Designing a minibinder for a bacterial probable molybdenum cofactor guanylyltransferase

Target sequence: MATNVGAVVLCGGESRRMGRPKAGLPFGPETLLARVVRLVSTVARPVVVVAAADQEVRDLPDSVRVVRDSRSGRGPLQGLADGLSALPPGVEFAYVTAADAPFLEPAWVELLVDRIGGHDLALPNCDGRRHPLAALYRVAPALAAIRGLLDQDQLRVGRLAESLRTRTIDADELRGVDPELRTLRNLNTPDDYVRALEDAGFTGCDGAQNGS

Starting binder: SKEEENRAYIEELFDLMAPPHPIGSPEHKKMIRMLKEGVKDPDLKKIWYERWDEMNKGSKKNQ

Structure prediction before any mutation:
Amino acid sequence: MATNVGAVVLCGGESRRMGRPKAGLPFGPETLLARVVRLVSTVARPVVVVAAADQEVRDLPDSVRVVRDSRSGRGPLQGLADGLSALPPGVEFAYVTAADAPFLEPAWVELLVDRIGGHDLALPNCDGRRHPLAALYRVAPALAAIRGLLDQDQLRVGRLAESLRTRTIDADELRGVDPELRTLRNLNTPDDYVRALEDAGFTGCDGAQNGS
Amino acid sequence: SKEEENRAYIEELFDLMAPPHPIGSPEHKKMIRMLKEGVKDPDLKKIWYERWDEMNKGSKKNQ
């Protein structure tokens, strides 16, 4: 790949006994996971999916590598380390996303690639909130920093910005390629999920169908 | 009891969500109807949100 940009998609670490992870929820003709993989694949290759050991993973292209996190319970930072480690040599950058971002805008990723320059992390900061799971990482230094944090039992992804040469990307710039910040829409509540299905046109009776 | 009925409702909803059903199928239409009612009815909403939080235990909460 000429840009050397891969992707890591984090499915979360929940067991099937506690319910199904959001990654497996239906989103029209796809699962959430399959949709996010499809969207990110338009701008990043290869794609690595980090999934729980017992998580069903369906309808992904053969080119997508799935890593199973046998050390479940250590949170997103461990999943990120596993995902970045699975990228082949020569992949310099990785876009990192959670599986519950069904409105990922490919131009968001392209902007981060354009902006990272010599930095190790291109980090969106919108309304005072950093988004490390919608961000671009330089793989080698990010892995080193993550392993250092994990060795100190620091499990929060937000600590990475302090350990890396970080380029903050402000909301005004991001709105230039994603005016509604659709990339940052996560499905944190059942209302979020229902609204997302309606907005995507998958309810069949959605009153927001045309707004007319 | 009403509580038992509401919990059975939400359990059925989760069963309908996996695996995905074709858009337009009876199962998909039922899933959509149950999802919408689950976020409107206060008693169902409480259980639905509880189950959603259990589904997300161990996953990211926010960035």

Every structure here is predicted, and every binding outcome is computed from those structures rather than measured.

1. Binder Ala18, in helix 1, rests against target Arg20. Is there any binding penalty from A18T? Prediction: None, and no bonus either. Threonine only grazes target Arg20 and Leu25, so its extra hydroxyl and methyl groups seem to find little to do. The starting design remains the current lead, the one on which the next mutant is built.

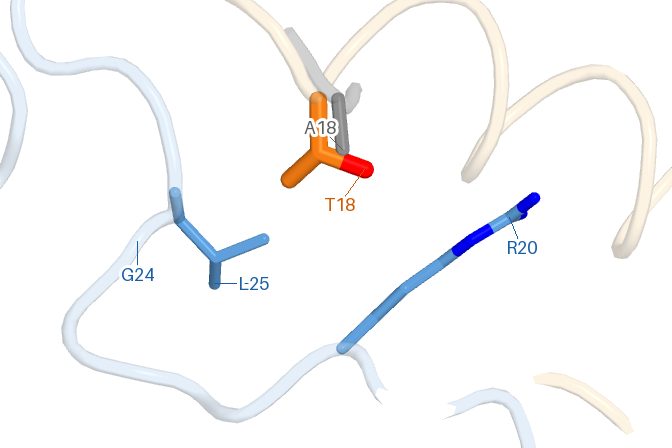
A18T, with the old side chain in gray, the new one in orange, and target Arg20, Gly24 and Leu25 in blue. In every panel, a dashed line is a polar contact in that particular model; the discussion ignores those that don't recur across predictions.

2. Binder His28, in helix 2, just brushes target Phe202. Is binding preserved, improved or reduced following H28Y? Prediction: Improved. Tyr28 forms a hydrogen bond to the backbone of target Phe202, while binder Met55 loses its contact with target Leu25. The longer side chain probably puts a hydroxyl where histidine cannot reach. H28Y is carried forward in the current lead.

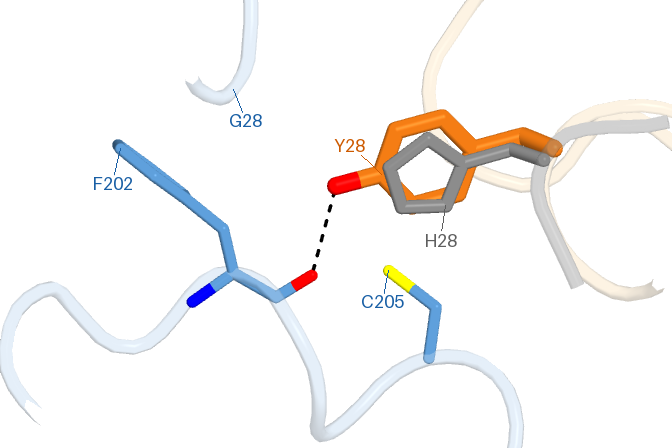
H28Y with target Gly28, Phe202 and Cys205.

3. Binder Lys61, in the C-terminal tail, lies against target Leu133. Gain, loss or no change from K61R? Prediction: No change. Arginine makes a salt bridge with target Asp100 but also comes near the positive charge of target Lys22, so attraction and repulsion may cancel. The current lead keeps Lys61.

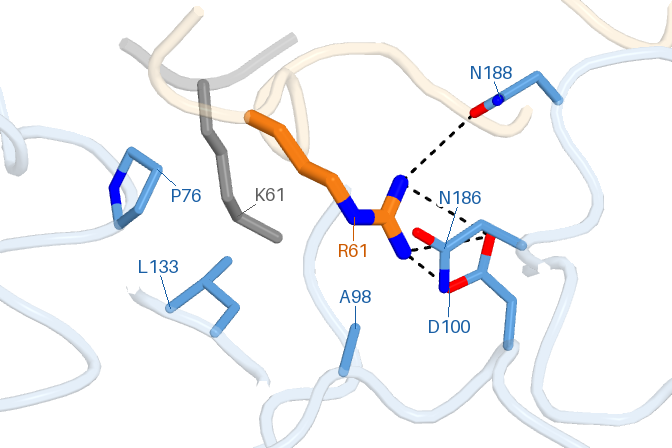
K61R with target Pro76, Ala98, Asp100, Leu133, Asn186 and Asn188.

4. Binder Lys36, in helix 2, packs against target Thr203. In which direction, if any, does K36G move binding? Prediction: Downward, and steeply. The mutant cannot be placed on the target with confidence, so its contacts are unknown. Glycine removes the side chain and tends to loosen helices, and either effect could account for the loss. Lys36 stays.

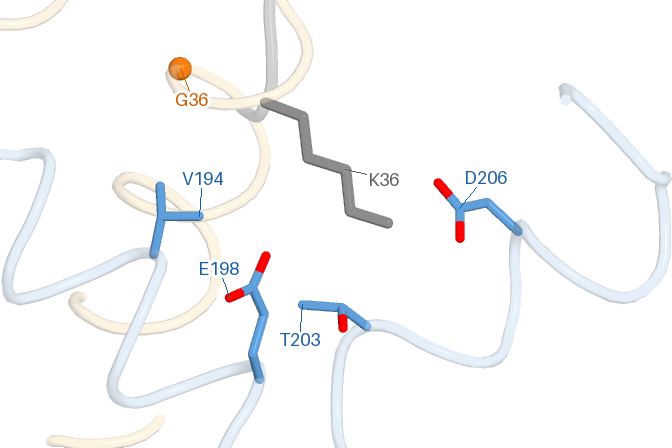
K36G, laid onto the earlier design's pose, with target Val194, Glu198, Thr203 and Asp206.

5. Gln63, at the binder's C-terminus, hydrogen-bonds to target Arg129 and touches target Pro132. Is this binder improved by Q63H? Prediction: It appears not; binding is about the same. Histidine finds no lasting partner on the target. Giving up the glutamine's contacts seems to cost little, perhaps because a mobile chain end holds them only loosely. The change is not kept.

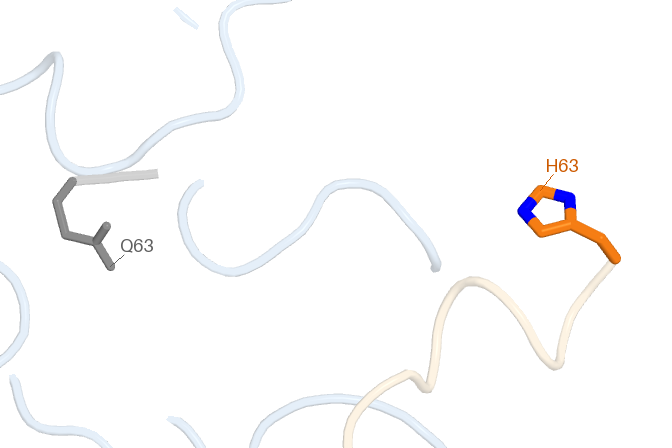
Q63H, with the old binder laid onto the new pose and no target residue near enough to draw.

6. Binder Met55, in helix 3, sits against target Lys22. Is there any binding penalty from M55W? Prediction: Yes, a penalty. Tryptophan spreads over target Gly19, Arg20, Pro21, Lys22 and Leu25, while binder Glu54 parts from target Met18. The contacts alone do not explain the result, though the rigid ring may fit less comfortably than flexible methionine. The current lead keeps Met55.

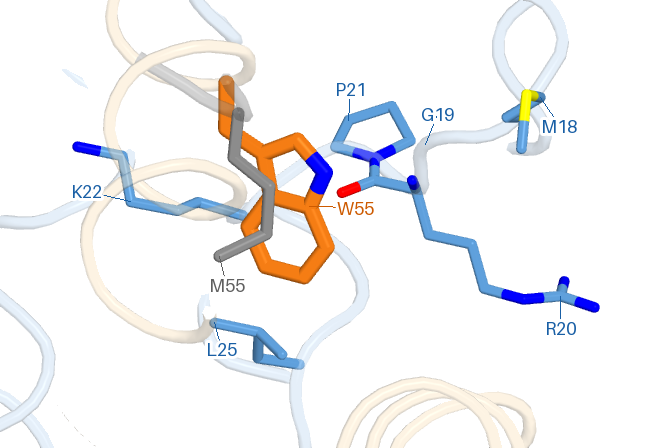
M55W with target Met18, Gly19, Arg20, Pro21, Lys22 and Leu25.

7. Binder Met17, in helix 1, lies across target Leu25 and Pro26. Is binding preserved, improved or reduced following M17V? Prediction: Reduced. Valine holds on to Pro26 but not Leu25. The binder shifts, and its Ala18 and Pro20 leave target Arg20 and Pro26, respectively. This nonpolar patch probably suits a long hydrophobic side chain, and short, branched valine lacks the reach. Met17 is retained.

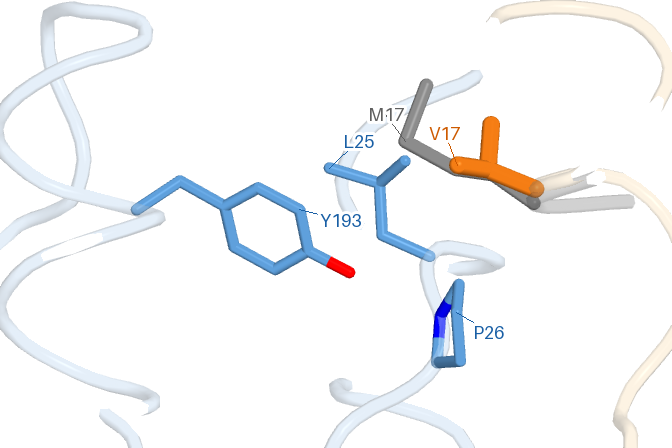
M17V with target Leu25, Pro26 and Tyr193.

8. Binder Trp52, in helix 3, nestles among target Lys22, Leu25, Leu187, Asn188, Thr189, Pro190 and Tyr193, and hydrogen-bonds to the backbone of Leu187 and Asn188. Gain, loss or no change from W52S? Prediction: Loss. The binder moves, serine bonds to the backbone of target Gly19, and binder Tyr49 loses its hydrogen bond to target Asp191. A small polar side chain presumably cannot replace a ring that bridges two separate stretches of the target. Trp52 stays.

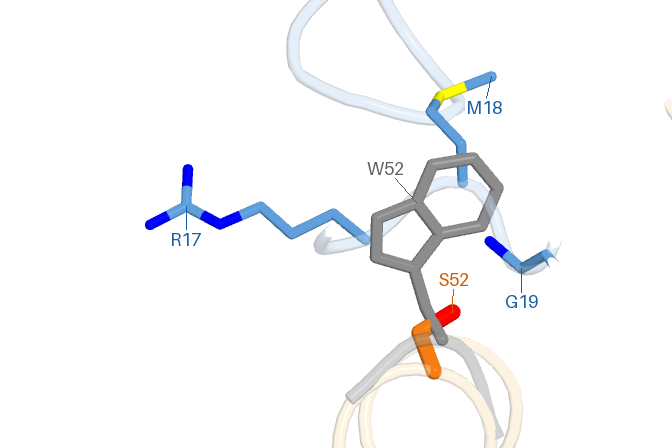
W52S, with the old binder laid onto the new pose and target Arg17, Met18 and Gly19 drawn.

9. Binder Asn62, in the tail, makes glancing contact with target Pro132, Arg156, Val157 and Gly158. In which direction, if any, does N62T move binding? Prediction: Neither up nor down. Threonine skims target Pro76 and Val157, apparently trading one set of marginal contacts for another. Binder Lys29 also meets target Cys205, with no net benefit. The current lead is unchanged.

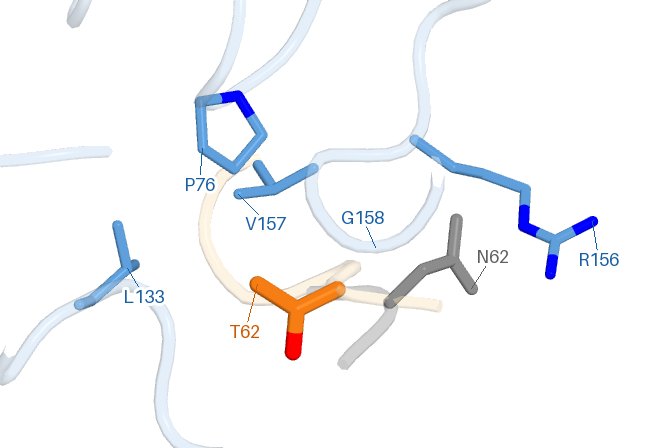
N62T with target Pro76, Leu133, Arg156, Val157 and Gly158.

10. Binder Ile32, in helix 2, leans on target Thr203. Is this binder improved by I32N? Prediction: It appears not; binding worsens. Asparagine still touches Thr203, but the pose shifts and binder Trp52 loses its hydrogen bond to the backbone of target Leu187. A polar amide is likely a poorer packing partner than isoleucine, and it may also weaken the helix. Ile32 is retained.

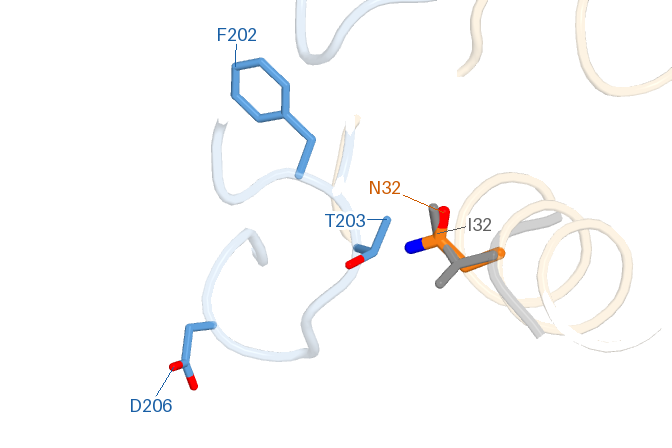
I32N with target Phe202, Thr203 and Asp206.

11. Binder Lys57, in helix 3, only just reaches target Gly13 and Glu14. Is there any binding penalty from K57L? Prediction: None, and no bonus either. The binder settles differently, and leucine has no consistent contact with the target. A hydrophobic side chain probably offers little when it has no surface to bury itself against. The current lead keeps Lys57.

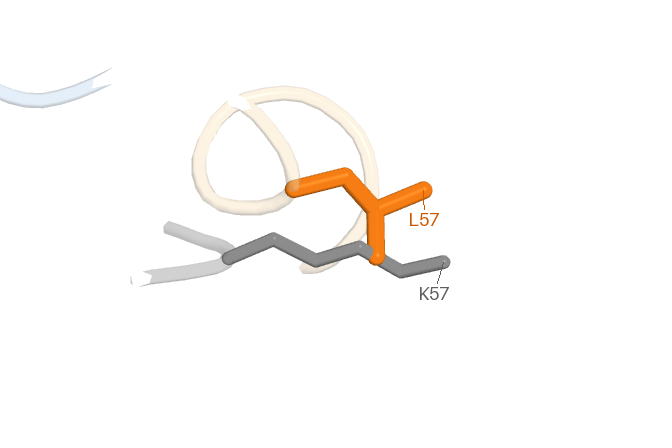
K57L, with no target residue close enough to draw.

12. Binder Asn62 lightly touches target Pro132, Arg156, Val157 and Gly158 from the tail. Is binding preserved, improved or reduced following N62V? Prediction: Preserved. Valine makes no persistent contact with the target. Asparagine, threonine and valine all fare alike here, which suggests that this position contributes little to the interface. The change is not kept.

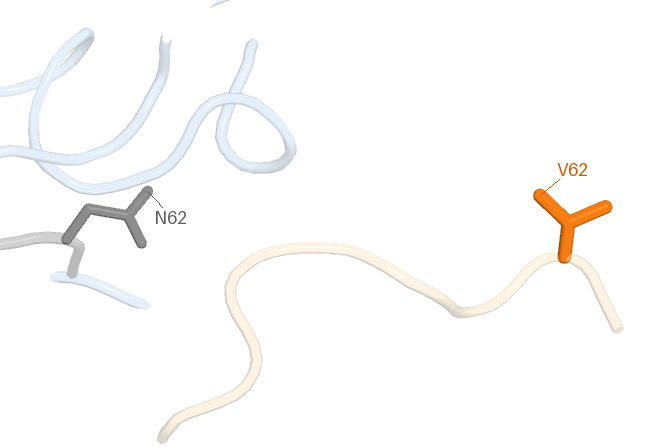
N62V, with the old binder laid onto the new pose and no target residue within drawing range.

13. Binder Met31, in helix 2, rests on target Pro26. Gain, loss or no change from M31Q? Prediction: Loss. Glutamine is similar in length to methionine, yet it only brushes Pro26. The likely cause is polarity, since an amide prefers water or a hydrogen-bond partner to the nonpolar face of a proline ring. Met31 stays.

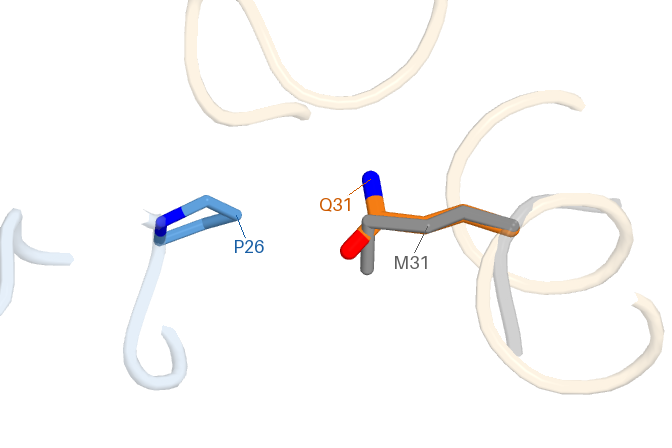
M31Q with target Pro26.

14. Binder Met17 covers target Leu25 and Pro26 from helix 1. In which direction, if any, does M17N move binding? Prediction: Downward; binding deteriorates. Asparagine still touches both residues, so the trouble probably lies in placing a polar group on a nonpolar surface. Taken with M17V, this suggests that the position needs both length and hydrophobic character. The current lead keeps Met17.

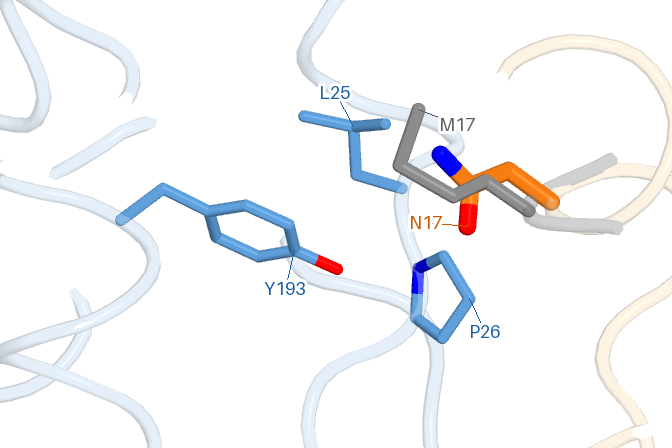
M17N with target Leu25, Pro26 and Tyr193.

15. Binder Tyr49, in helix 3, lies over target Thr189 and Pro190 and hydrogen-bonds to target Asp191. Is this binder improved by Y49L? Prediction: It appears not; binding worsens greatly. No reliable bound arrangement emerges for the mutant. Leucine has neither the flat ring nor the hydroxyl, and both may matter, although this mutant cannot separate their roles. Tyr49 is retained.

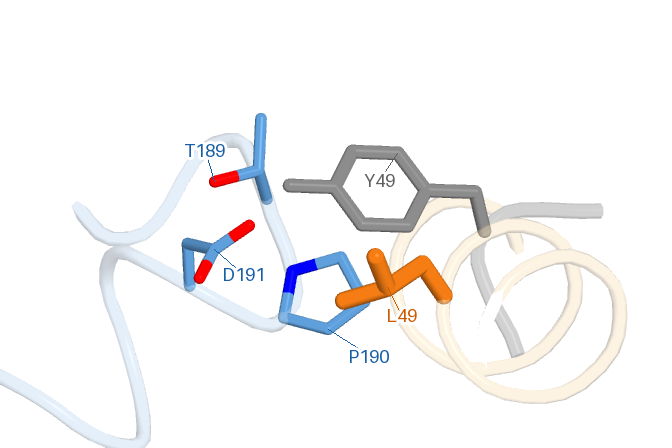
Y49L, laid onto the earlier design's pose, with target Thr189, Pro190 and Asp191.

16. Binder Pro19, in the loop after helix 1, has no regular partner on the target. Is there any binding penalty from P19T? Prediction: None; it is a bonus. Threonine hydrogen-bonds to target Arg58, and binder Pro20 moves from target Pro26 to Glu30 and Thr31. Binder Met17 also leaves Pro26, and binder Trp52 loses its bond to target Leu187. The new hydrogen bond and a less constrained loop plausibly outweigh those losses. P19T joins H28Y in the current lead.

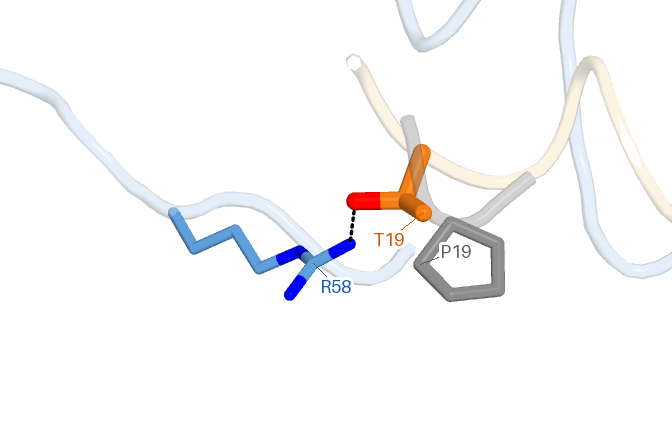
P19T with target Arg58.

17. Binder Ala18, at the end of helix 1 and now beside Thr19, still touches target Arg20. Is binding preserved, improved or reduced following A18P? Prediction: Sharply reduced. The backbone of Pro18 hydrogen-bonds to target Arg58, while binder Pro20 loses target Glu30. Since threonine is tolerated here in the starting design, proline's restricted backbone and missing amide hydrogen are the likely problem, distorting the turn out of the helix. Ala18 stays.

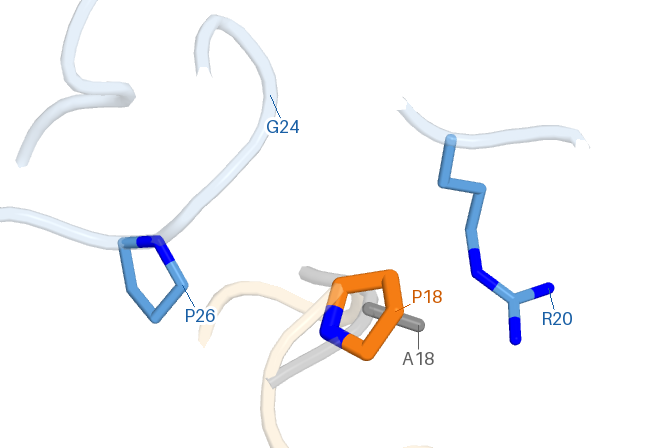
A18P with target Arg20, Gly24 and Pro26.

18. Binder Trp48, in helix 3, packs against target Pro190 and Val194. Gain, loss or no change from W48F? Prediction: Gain. Phenylalanine keeps Pro190, the pose shifts, and binder Leu35 now meets Val194. Binder Lys57 is no longer near the like charge of target Arg17, though binder Ala18 and Trp52 lose touch with target Arg20 and Leu187, respectively. The smaller ring may let the helices seat more comfortably. W48F is carried forward.

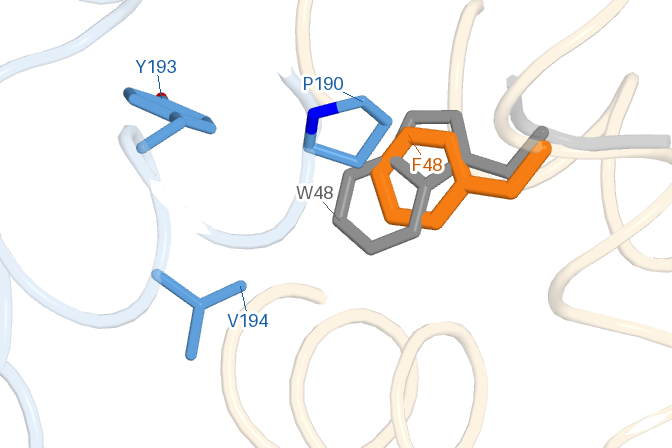
W48F with target Pro190, Tyr193 and Val194.

The best design overall combines H28Y, P19T and W48F. It is predicted to bind far better than the starting binder, and its interface is modelled with confidence.

Final binder: SKEEENRAYIEELFDLMATPHPIGSPEYKKMIRMLKEGVKDPDLKKIFYERWDEMNKGSKKNQ

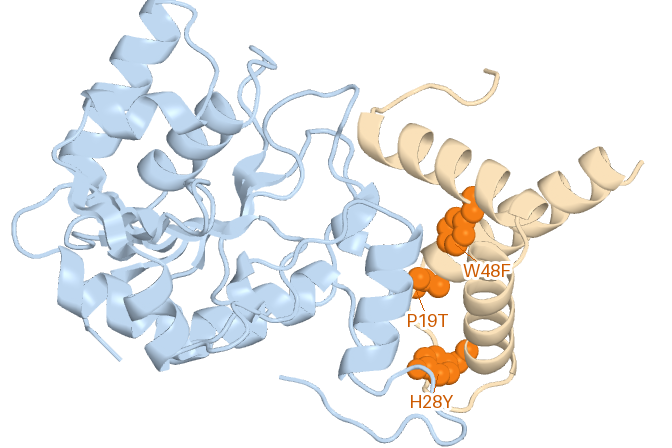
The whole final complex, with the target in pale blue, the binder in pale orange and the side chains that differ from the start as orange spheres.

The predictions favor a binder that covers two largely nonpolar areas of the target, one around Leu25 and Pro26 and the other around Pro190, Tyr193 and Val194. In binder helix 3, they favor a large aromatic Trp52 spanning both areas, Tyr49 with its ring on target Pro190 and a hydrogen bond to target Asp191, and phenylalanine over tryptophan at position 48. Binder Met17 and Met31 supply long, flexible, nonpolar side chains for target Leu25 and Pro26. Binder Ile23, Leu35 and Val39 add packing, and binder Lys45 forms a salt bridge with target Asp191, though no mutant tests these positions.

Around that core, the predictions favor binder Tyr28 and Thr19, which hydrogen-bond to the backbone of target Phe202 and to target Arg58, along with binder Ile32 and Lys36 against target Thr203. The changes tried at binder positions 57 and 61 to 63 make little computed difference. On the binder, the predictions argue against short or polar side chains at 17, polar ones at 31 and 32, loss of the aromatic ring at 49 or 52, tryptophan's bulk at 55, and the helix breakers glycine at 36 and proline at 18.